# Reading a nanobody interface one substitution at a time

The target was a polyketide cyclase from Eubacteriales, and the binder was a 118-residue nanobody. All structures and outcomes here were computed, so better and worse describe predictions, not measured affinities.

Target sequence: MIVLEIDSVKEFMQHMFQGSMFDRFHLRSCEVTTFATFHIDGRCFDDWFDSDEKRTDETGLVTWNMMKTFVFSWIKGNKVPQKMLFDFCHYMPNGDVGSIQIRYEKEKLQFVTGYMQKEFSLDKKGQEAWDDNCLQFIKKHEIISTQL

Starting nanobody: EVQLVESGGRLVRTGGSLRLSCAASGSTISIYPMGWFRQAPGKEREVVALIGSSGGWTWHADFVKGRFTISRDNAKNTVYLQMNSLKPEDTAVYYCAAGFFQFMMDYWGQGTQVTVSS

Backbone model:
Amino acid sequence: MIVLEIDSVKEFMQHMFQGSMFDRFHLRSCEVTTFATFHIDGRCFDDWFDSDEKRTDETGLVTWNMMKTFVFSWIKGNKVPQKMLFDFCHYMPNGDVGSIQIRYEKEKLQFVTGYMQKEFSLDKKGQEAWDDNCLQFIKKHEIISTQL
Amino acid sequence: EVQLVESGGRLVRTGGSLRLSCAASGSTISIYPMGWFRQAPGKEREVVALIGSSGGWTWHADFVKGRFTISRDNAKNTVYLQMNSLKPEDTAVYYCAAGFFQFMMDYWGQGTQVTVSS
């Protein structure tokens, strides 16, 4: 697990909502607290889509690209949300799950990595690779951060 | 932009060996995790092997079980797939790819054909 404190909240939010940085990640959940708490449980009902729009995604989860304009409508404006939590994930070929949580509260924004093994193992190579991939991903987008 | 070109695919007999190469240009691949994928006619593309940006972490699909080895040489901007004990079911177009996560590879080569005869 790696925790990064992001230097510029504004620039990071631009990557999330106006850019494409997270578009292909699955979203397990999202909570945004303004005057109320808005929640997305990430479930995707593939039968909703027409046959020419049908997805081949077997996770049962929405992607960020599907949801970001809706979520942006909750936060767009001159008032800052009290709290935000985004739980992004990716299912590995071996059944392991890599995760990125974006946590915003009290003017601080954190990028938090996670890794869940499908089967218990003392081998941490998958987790270490996930954490390194996330660090290089941040660096590629030129996002300034401090590892805590 | 990274551009990837695979080479080394050819016809080989069952039990033979082959080494695929993936030459990168446009940018260094030293920051990218890399992978080899394959697609047989009428089948979905499947991941064969993955390698971390430094080469210290690797993963191989169960169906290539100790027969294939992914490696990289960042100084030469190149990724390799050593394929041993080849079987007819290994017949496919093999693709090299680069990206931070295997599910969203950003750059793909055009592929190289590997054919394994009985």

Numbering is sequential along each chain and follows no antibody scheme. In the starting model, the nanobody's third binding loop, CDR3, laid Phe100, Phe101, Phe103 and Met104 across a largely aromatic target surface that included Phe25, His90, Trp130 and Phe137. Binder Gln102 hydrogen-bonded to target His90.

In CDR2, Ser53 hydrogen-bonded to target Asp132, Trp57 lay against target helix residues Lys125, Gly126 and Ala129, and Trp59 joined framework Val47 on target Pro93. In CDR1, Tyr32 hydrogen-bonded to target Lys140. Each mutant was compared with the best design so far, called the parent sequence.

## Phenylalanine 100 to leucine and phenylalanine 101 to tyrosine

With leucine at 100 and tyrosine at 101, the nanobody was predicted to bind worse, and the pair was dropped. Neither new residue could be placed reliably. Phe101 had rested against target Phe25, Trp130, Cys134 and Phe137, where burying a hydroxyl might be costly, but losing the ring at 100 could equally have been responsible.

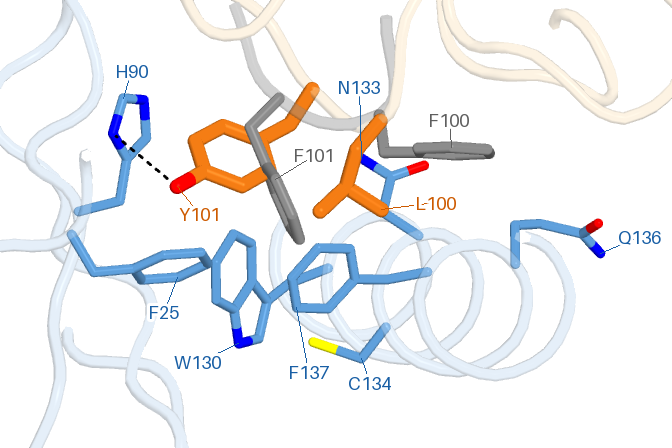
Phenylalanine 100 to leucine and phenylalanine 101 to tyrosine, with old side chains gray, new ones orange, and target residues, including Phe25, Trp130 and Phe137, blue. In every panel, a dashed line is a polar contact in that particular model; the text follows the consensus of the predictions, so the two can differ.

## Glycine 56 to aspartate and phenylalanine 103 to serine

With aspartate at 56 and serine at 103, the modelled association improved greatly, and this mutant became the parent sequence. Phe103 had leaned on target Phe25 and His90. Ser103 instead hydrogen-bonded through its backbone to target His90 and also bonded to the backbone of target Tyr91, while binder Met104 gained contact with His90. Asp56 only grazed target Lys125. A small polar residue may have let CDR3 settle closer, although neither substitution was tested alone.

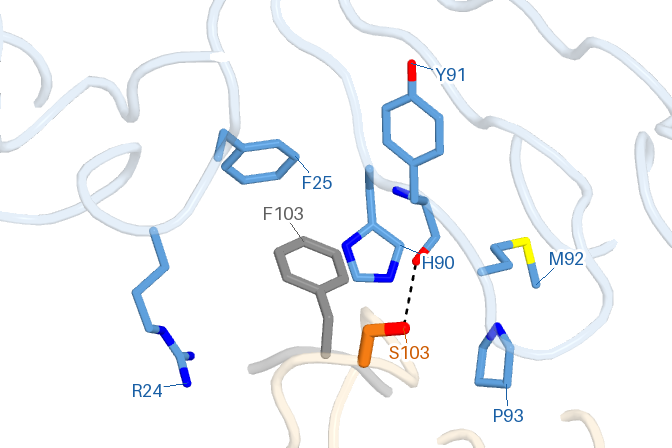
Phenylalanine 103 to serine, beside target Phe25, His90 and Tyr91.

## Phenylalanine 100 to alanine

The calculation for alanine at 100 suggested far poorer binding, so Phe100 stayed. Its ring had covered target Gln136, Phe137 and Lys140, a span that a methyl group cannot match. Lost packing was the likely cause, though the mutant's placement was too uncertain to confirm it.

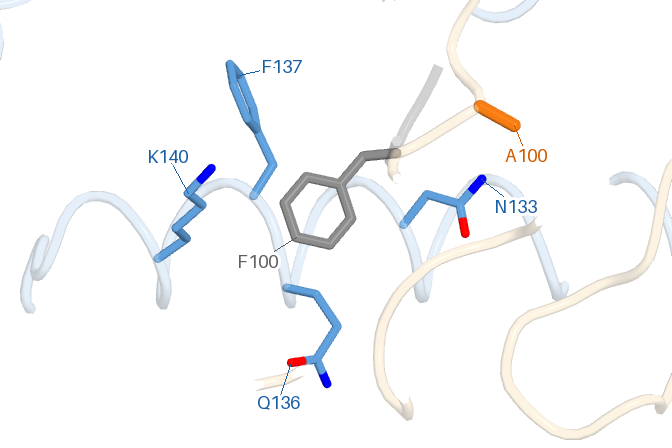
Phenylalanine 100 to alanine, laid onto the parent's pose beside target Gln136, Phe137 and Lys140.

## Methionine 104 to leucine

Swapping in leucine at 104 gave a weaker predicted binder, and methionine was retained. Leucine preserved the contacts with target Arg24 and His90 but lost Phe25, while binder Trp57 picked up target Ala129. Methionine's longer, unbranched chain probably reached a surface that leucine could not.

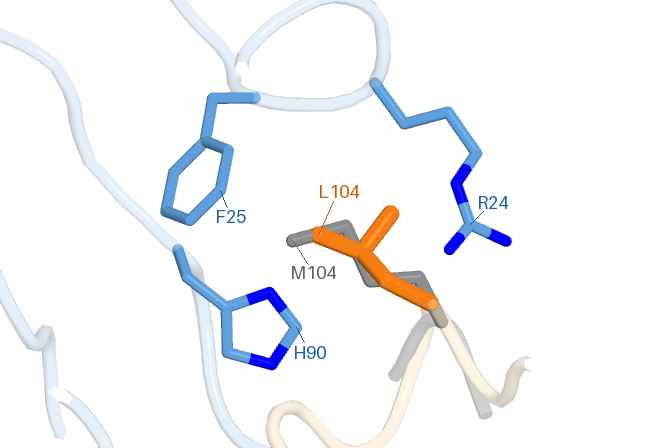
Methionine 104 to leucine, beside target Arg24, Phe25 and His90.

## Tyrosine 107 to lysine

As for lysine at 107, predicted binding ended up worse, and the parent sequence stood. Tyr107 had brushed target Lys140, whereas lysine found no lasting partner. Repulsion between like charges was possible, but the contacts, which even increased elsewhere, offered no clear explanation.

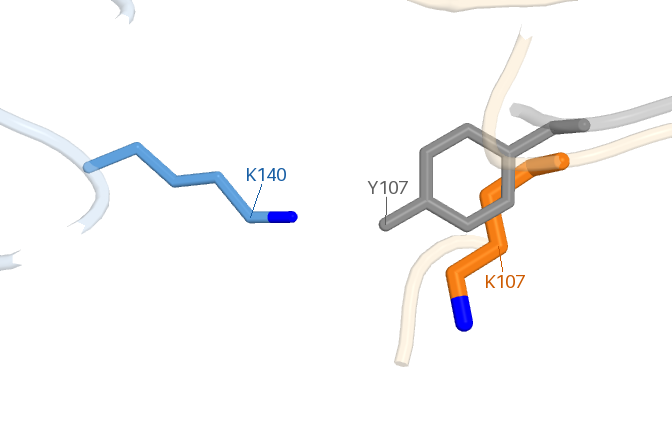
Tyrosine 107 to lysine, shown with target Lys140.

## Tyrosine 32 to glutamate

With glutamate at 32, the computed association deteriorated sharply, and the substitution was discarded. In the parent sequence, Tyr32 only skimmed target Lys140. Glutamate formed a salt bridge with it, so the contacts did not explain the loss. One possibility is that the ion pair failed to repay the cost of stripping water from both charges.

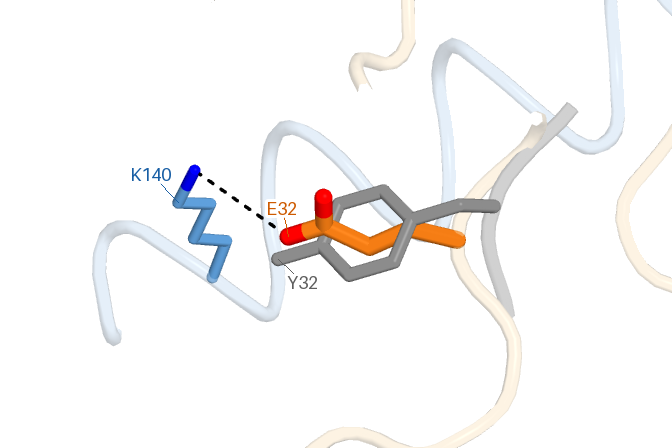
Tyrosine 32 to glutamate, shown with target Lys140.

## Glutamine 102 to tyrosine

Modelling tyrosine at 102 suggested better binding, and it entered the parent sequence. Like glutamine, it hydrogen-bonded through its backbone to target His90, but it also rested against target Met92. Aromatic rings pair well with methionine's polarizable sulfur, which plausibly accounted for the gain.

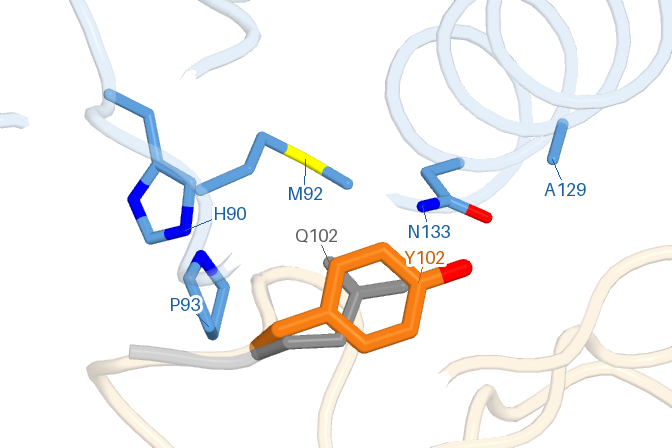
Glutamine 102 to tyrosine, beside target His90, Met92 and Pro93.

## Tyrosine 102 to serine and methionine 105 to phenylalanine

Introducing serine at 102 and phenylalanine at 105 made a much weaker predicted binder, and neither was kept. Serine added a hydrogen bond to target His90 but gave up Met92, and binder Ser103 lost its bond to target Tyr91. Either residue at 105 hardly reached target Arg24. The contacts pointed toward the missing tyrosine ring without isolating it.

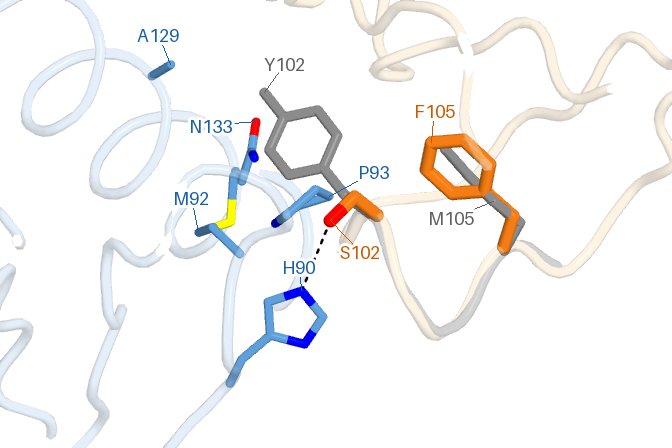
Tyrosine 102 to serine and methionine 105 to phenylalanine, with target His90, Met92 and Pro93.

## Phenylalanine 100 to alanine, alongside Tyr102

With alanine at 100 in this newer background, the nanobody was predicted to bind worse, and Phe100 remained. Alanine held the backbone bond to target Asn133 and the contact with Phe137, but lost Gln136 and Lys140. Binder Val47, Ser103 and Met104 also lost interactions, although binder Asp106 gained a salt bridge to target Lys140. The ring may therefore have helped seat the whole loop.

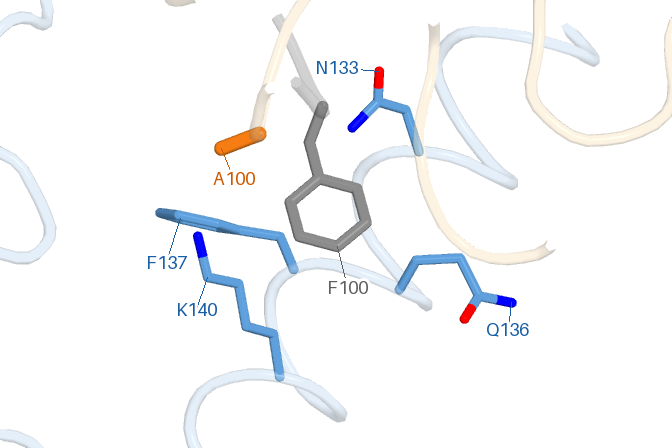
Phenylalanine 100 to alanine, beside target Asn133, Gln136, Phe137 and Lys140.

## Phenylalanine 100 to tryptophan

With tryptophan at 100, the predicted association weakened, leaving the parent sequence unchanged. Tryptophan met the same target residues as phenylalanine, so the contacts gave no reason. Taken with the smaller replacements, it suggested a site suited to phenylalanine's particular size and shape.

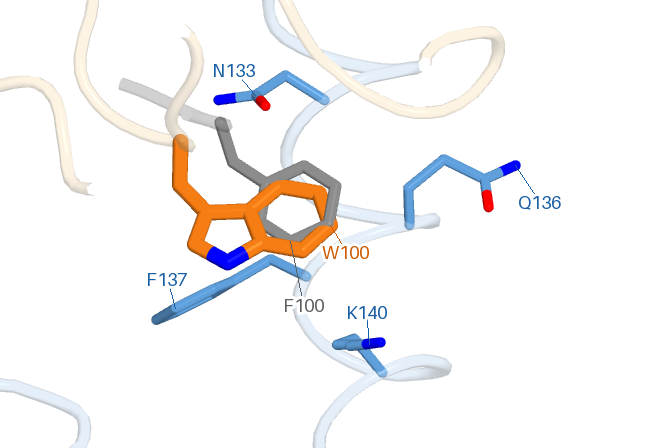
Phenylalanine 100 to tryptophan, beside target Gln136, Phe137 and Lys140.

## Glycine 52 to serine

The prediction for serine at 52 indicated better binding, and the substitution was carried forward. Glycine had made no consistent contact, and serine only brushed target Ala129, too little to explain the gain. Because serine allows fewer backbone conformations, it may have steadied CDR2.

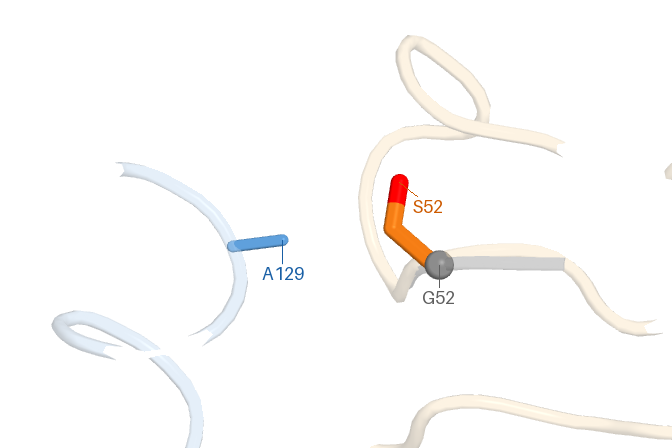
Glycine 52 to serine, shown with target Ala129.

## Aspartate 56 to serine and tryptophan 57 to serine

Putting serines at 56 and 57 produced a far weaker binder in the model, and both were rejected. Position 56 still grazed target Lys125, but Trp57's packing against target Met92, Lys125 and Gly126 vanished. Binder Pro33, Val47 and Ser53 lost contacts too, while Tyr102 and Asp106 gained some. Removing the broad indole ring was the likelier cause, though it was not tested separately.

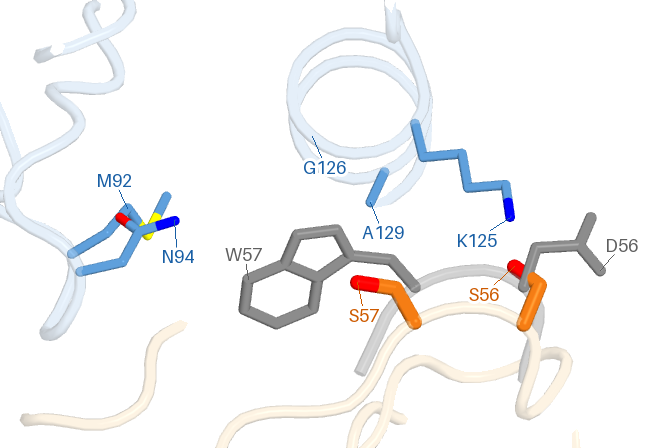
Aspartate 56 to serine and tryptophan 57 to serine, with target Met92, Lys125 and Gly126.

## Serine 53 to arginine

As for arginine at 53, the nanobody was expected to bind about as well as before, so serine stayed. Arginine replaced the hydrogen bond to target Asp132 with a salt bridge and lay along Asp132 and Gln136, while binder Ile31 lost its contact with Gln136. Gains and losses may have cancelled.

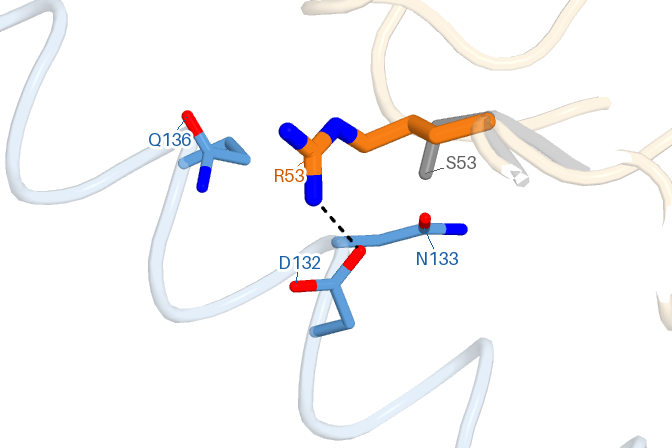
Serine 53 to arginine, beside target Asp132, Asn133 and Gln136.

## Tyrosine 102 to asparagine and methionine 104 to leucine

With asparagine at 102 and leucine at 104, the modelled association fell off steeply, and the pair was dropped. Asparagine scarcely reached target His90 and Met92, leucine again missed target Phe25, and binder Ser103, between them, lost its hydrogen bonds. Leucine alone had cost less in an earlier parent, suggesting that asparagine added to the damage.

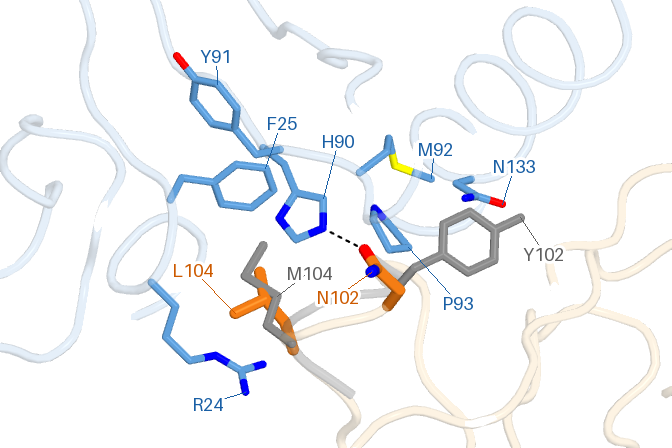
Tyrosine 102 to asparagine and methionine 104 to leucine, with target Phe25, His90 and Met92.

## Aspartate 56 to glycine and methionine 104 to proline

Modelling glycine at 56 with proline at 104 suggested poorer binding, and the parent sequence stood. Position 56 remained marginal against target Lys125. Proline held target Arg24 but lost Phe25 and His90, and binder Ser103 released target Tyr91. Proline's short, rigid ring probably fitted less well, although glycine may also have contributed.

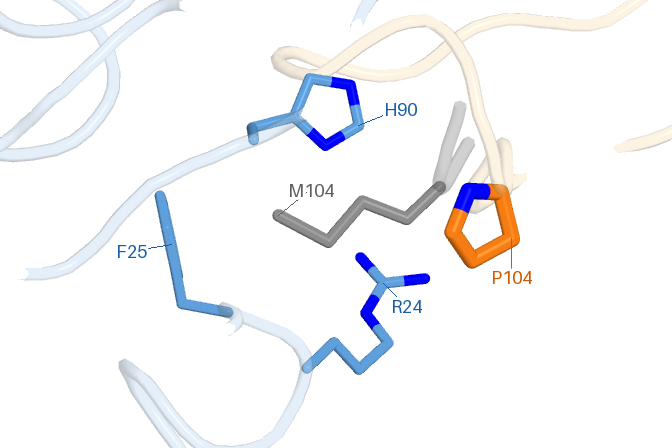
Methionine 104 to proline, beside target Arg24, Phe25 and His90.

## Serine 53 to leucine

Swapping in leucine at 53 left predicted binding about level with the parent sequence, and it was not adopted. Leucine rested against target Asp132 instead of hydrogen-bonding to it, and binder Tyr102 gained a bond to target Asn133. As with arginine, serine's hydrogen bond appeared replaceable.

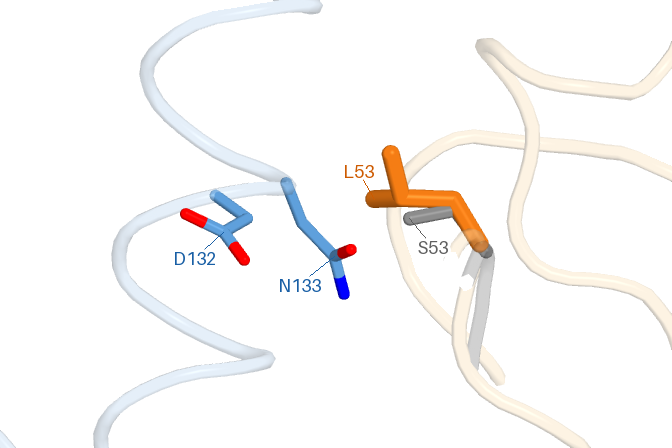
Serine 53 to leucine, beside target Asp132 and Asn133.

## Isoleucine 31 to threonine

As for threonine at 31, computed binding ended up much the same, and isoleucine was kept. Both side chains lay against target Gln136 from CDR1. Both branch at the beta carbon, and that shared shape may have sufficed.

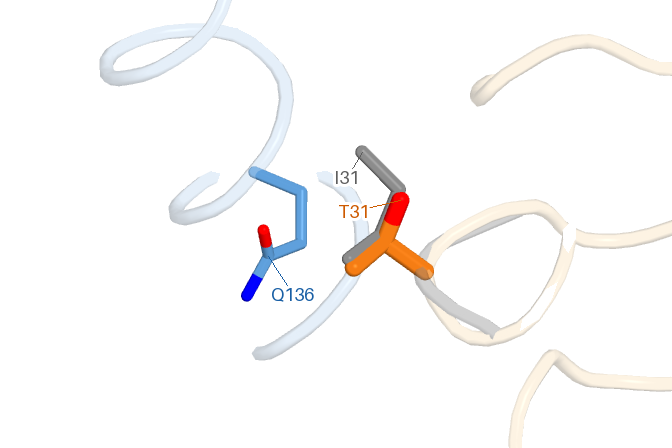
Isoleucine 31 to threonine, beside target Gln136.

## Isoleucine 31 to valine and methionine 104 to glutamate

With valine at 31 and glutamate at 104, the predicted association deteriorated, and neither was retained. Valine maintained contact with target Gln136. Glutamate kept the backbone bond to target Arg24 but none of methionine's packing, and binder Ser103 lost its hydrogen bonds. A carboxylate probably suited the surface around target Phe25 poorly, though the pairing left that unproven.

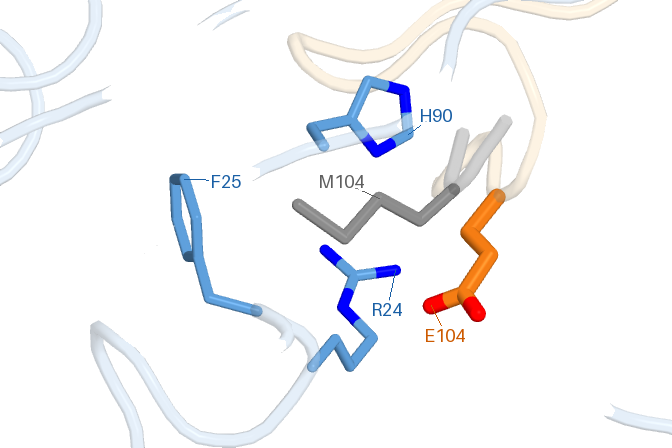
Methionine 104 to glutamate, beside target Arg24, Phe25 and His90.

## The best design and what this target wants

The best design combined glycine 52 to serine, glycine 56 to aspartate, glutamine 102 to tyrosine and phenylalanine 103 to serine. It was predicted to bind far better than the start, with a confidently modelled interface.

Final sequence: EVQLVESGGRLVRTGGSLRLSCAASGSTISIYPMGWFRQAPGKEREVVALISSSGDWTWHADFVKGRFTISRDNAKNTVYLQMNSLKPEDTAVYYCAAGFFYSMMDYWGQGTQVTVSS

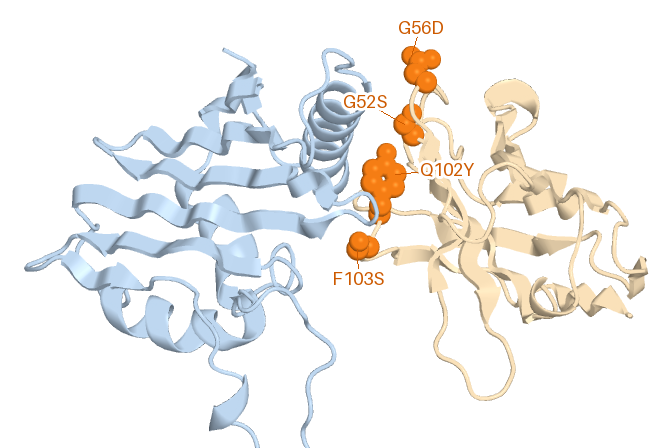
The final complex, with the target pale blue, the binder pale orange, and side chains that differ from the start as orange spheres.

The predictions favored an interface carried by binder positions 100 to 104. They preferred phenylalanine at 100 against the target helix, and at 101 among target Phe25, His90, Trp130 and Phe137. They also favored tyrosine at 102 on target Met92, a small polar residue at 103 bonding to the target strand at His90 and Tyr91, and flexible methionine at 104 reaching target Phe25.

In CDR2, the favored arrangement had serine at 52 and aspartate at 56 beside a broad tryptophan at 57, although aspartate's own contribution remained unresolved. Binder positions 31 and 53 tolerated the single substitutions tried. The predictions argued against resizing Phe100, replacing Met104, or placing glutamate at 32 or lysine at 107. On the evidence of paired substitutions, they also disfavored trading the rings at 57 and 102 for small polar side chains.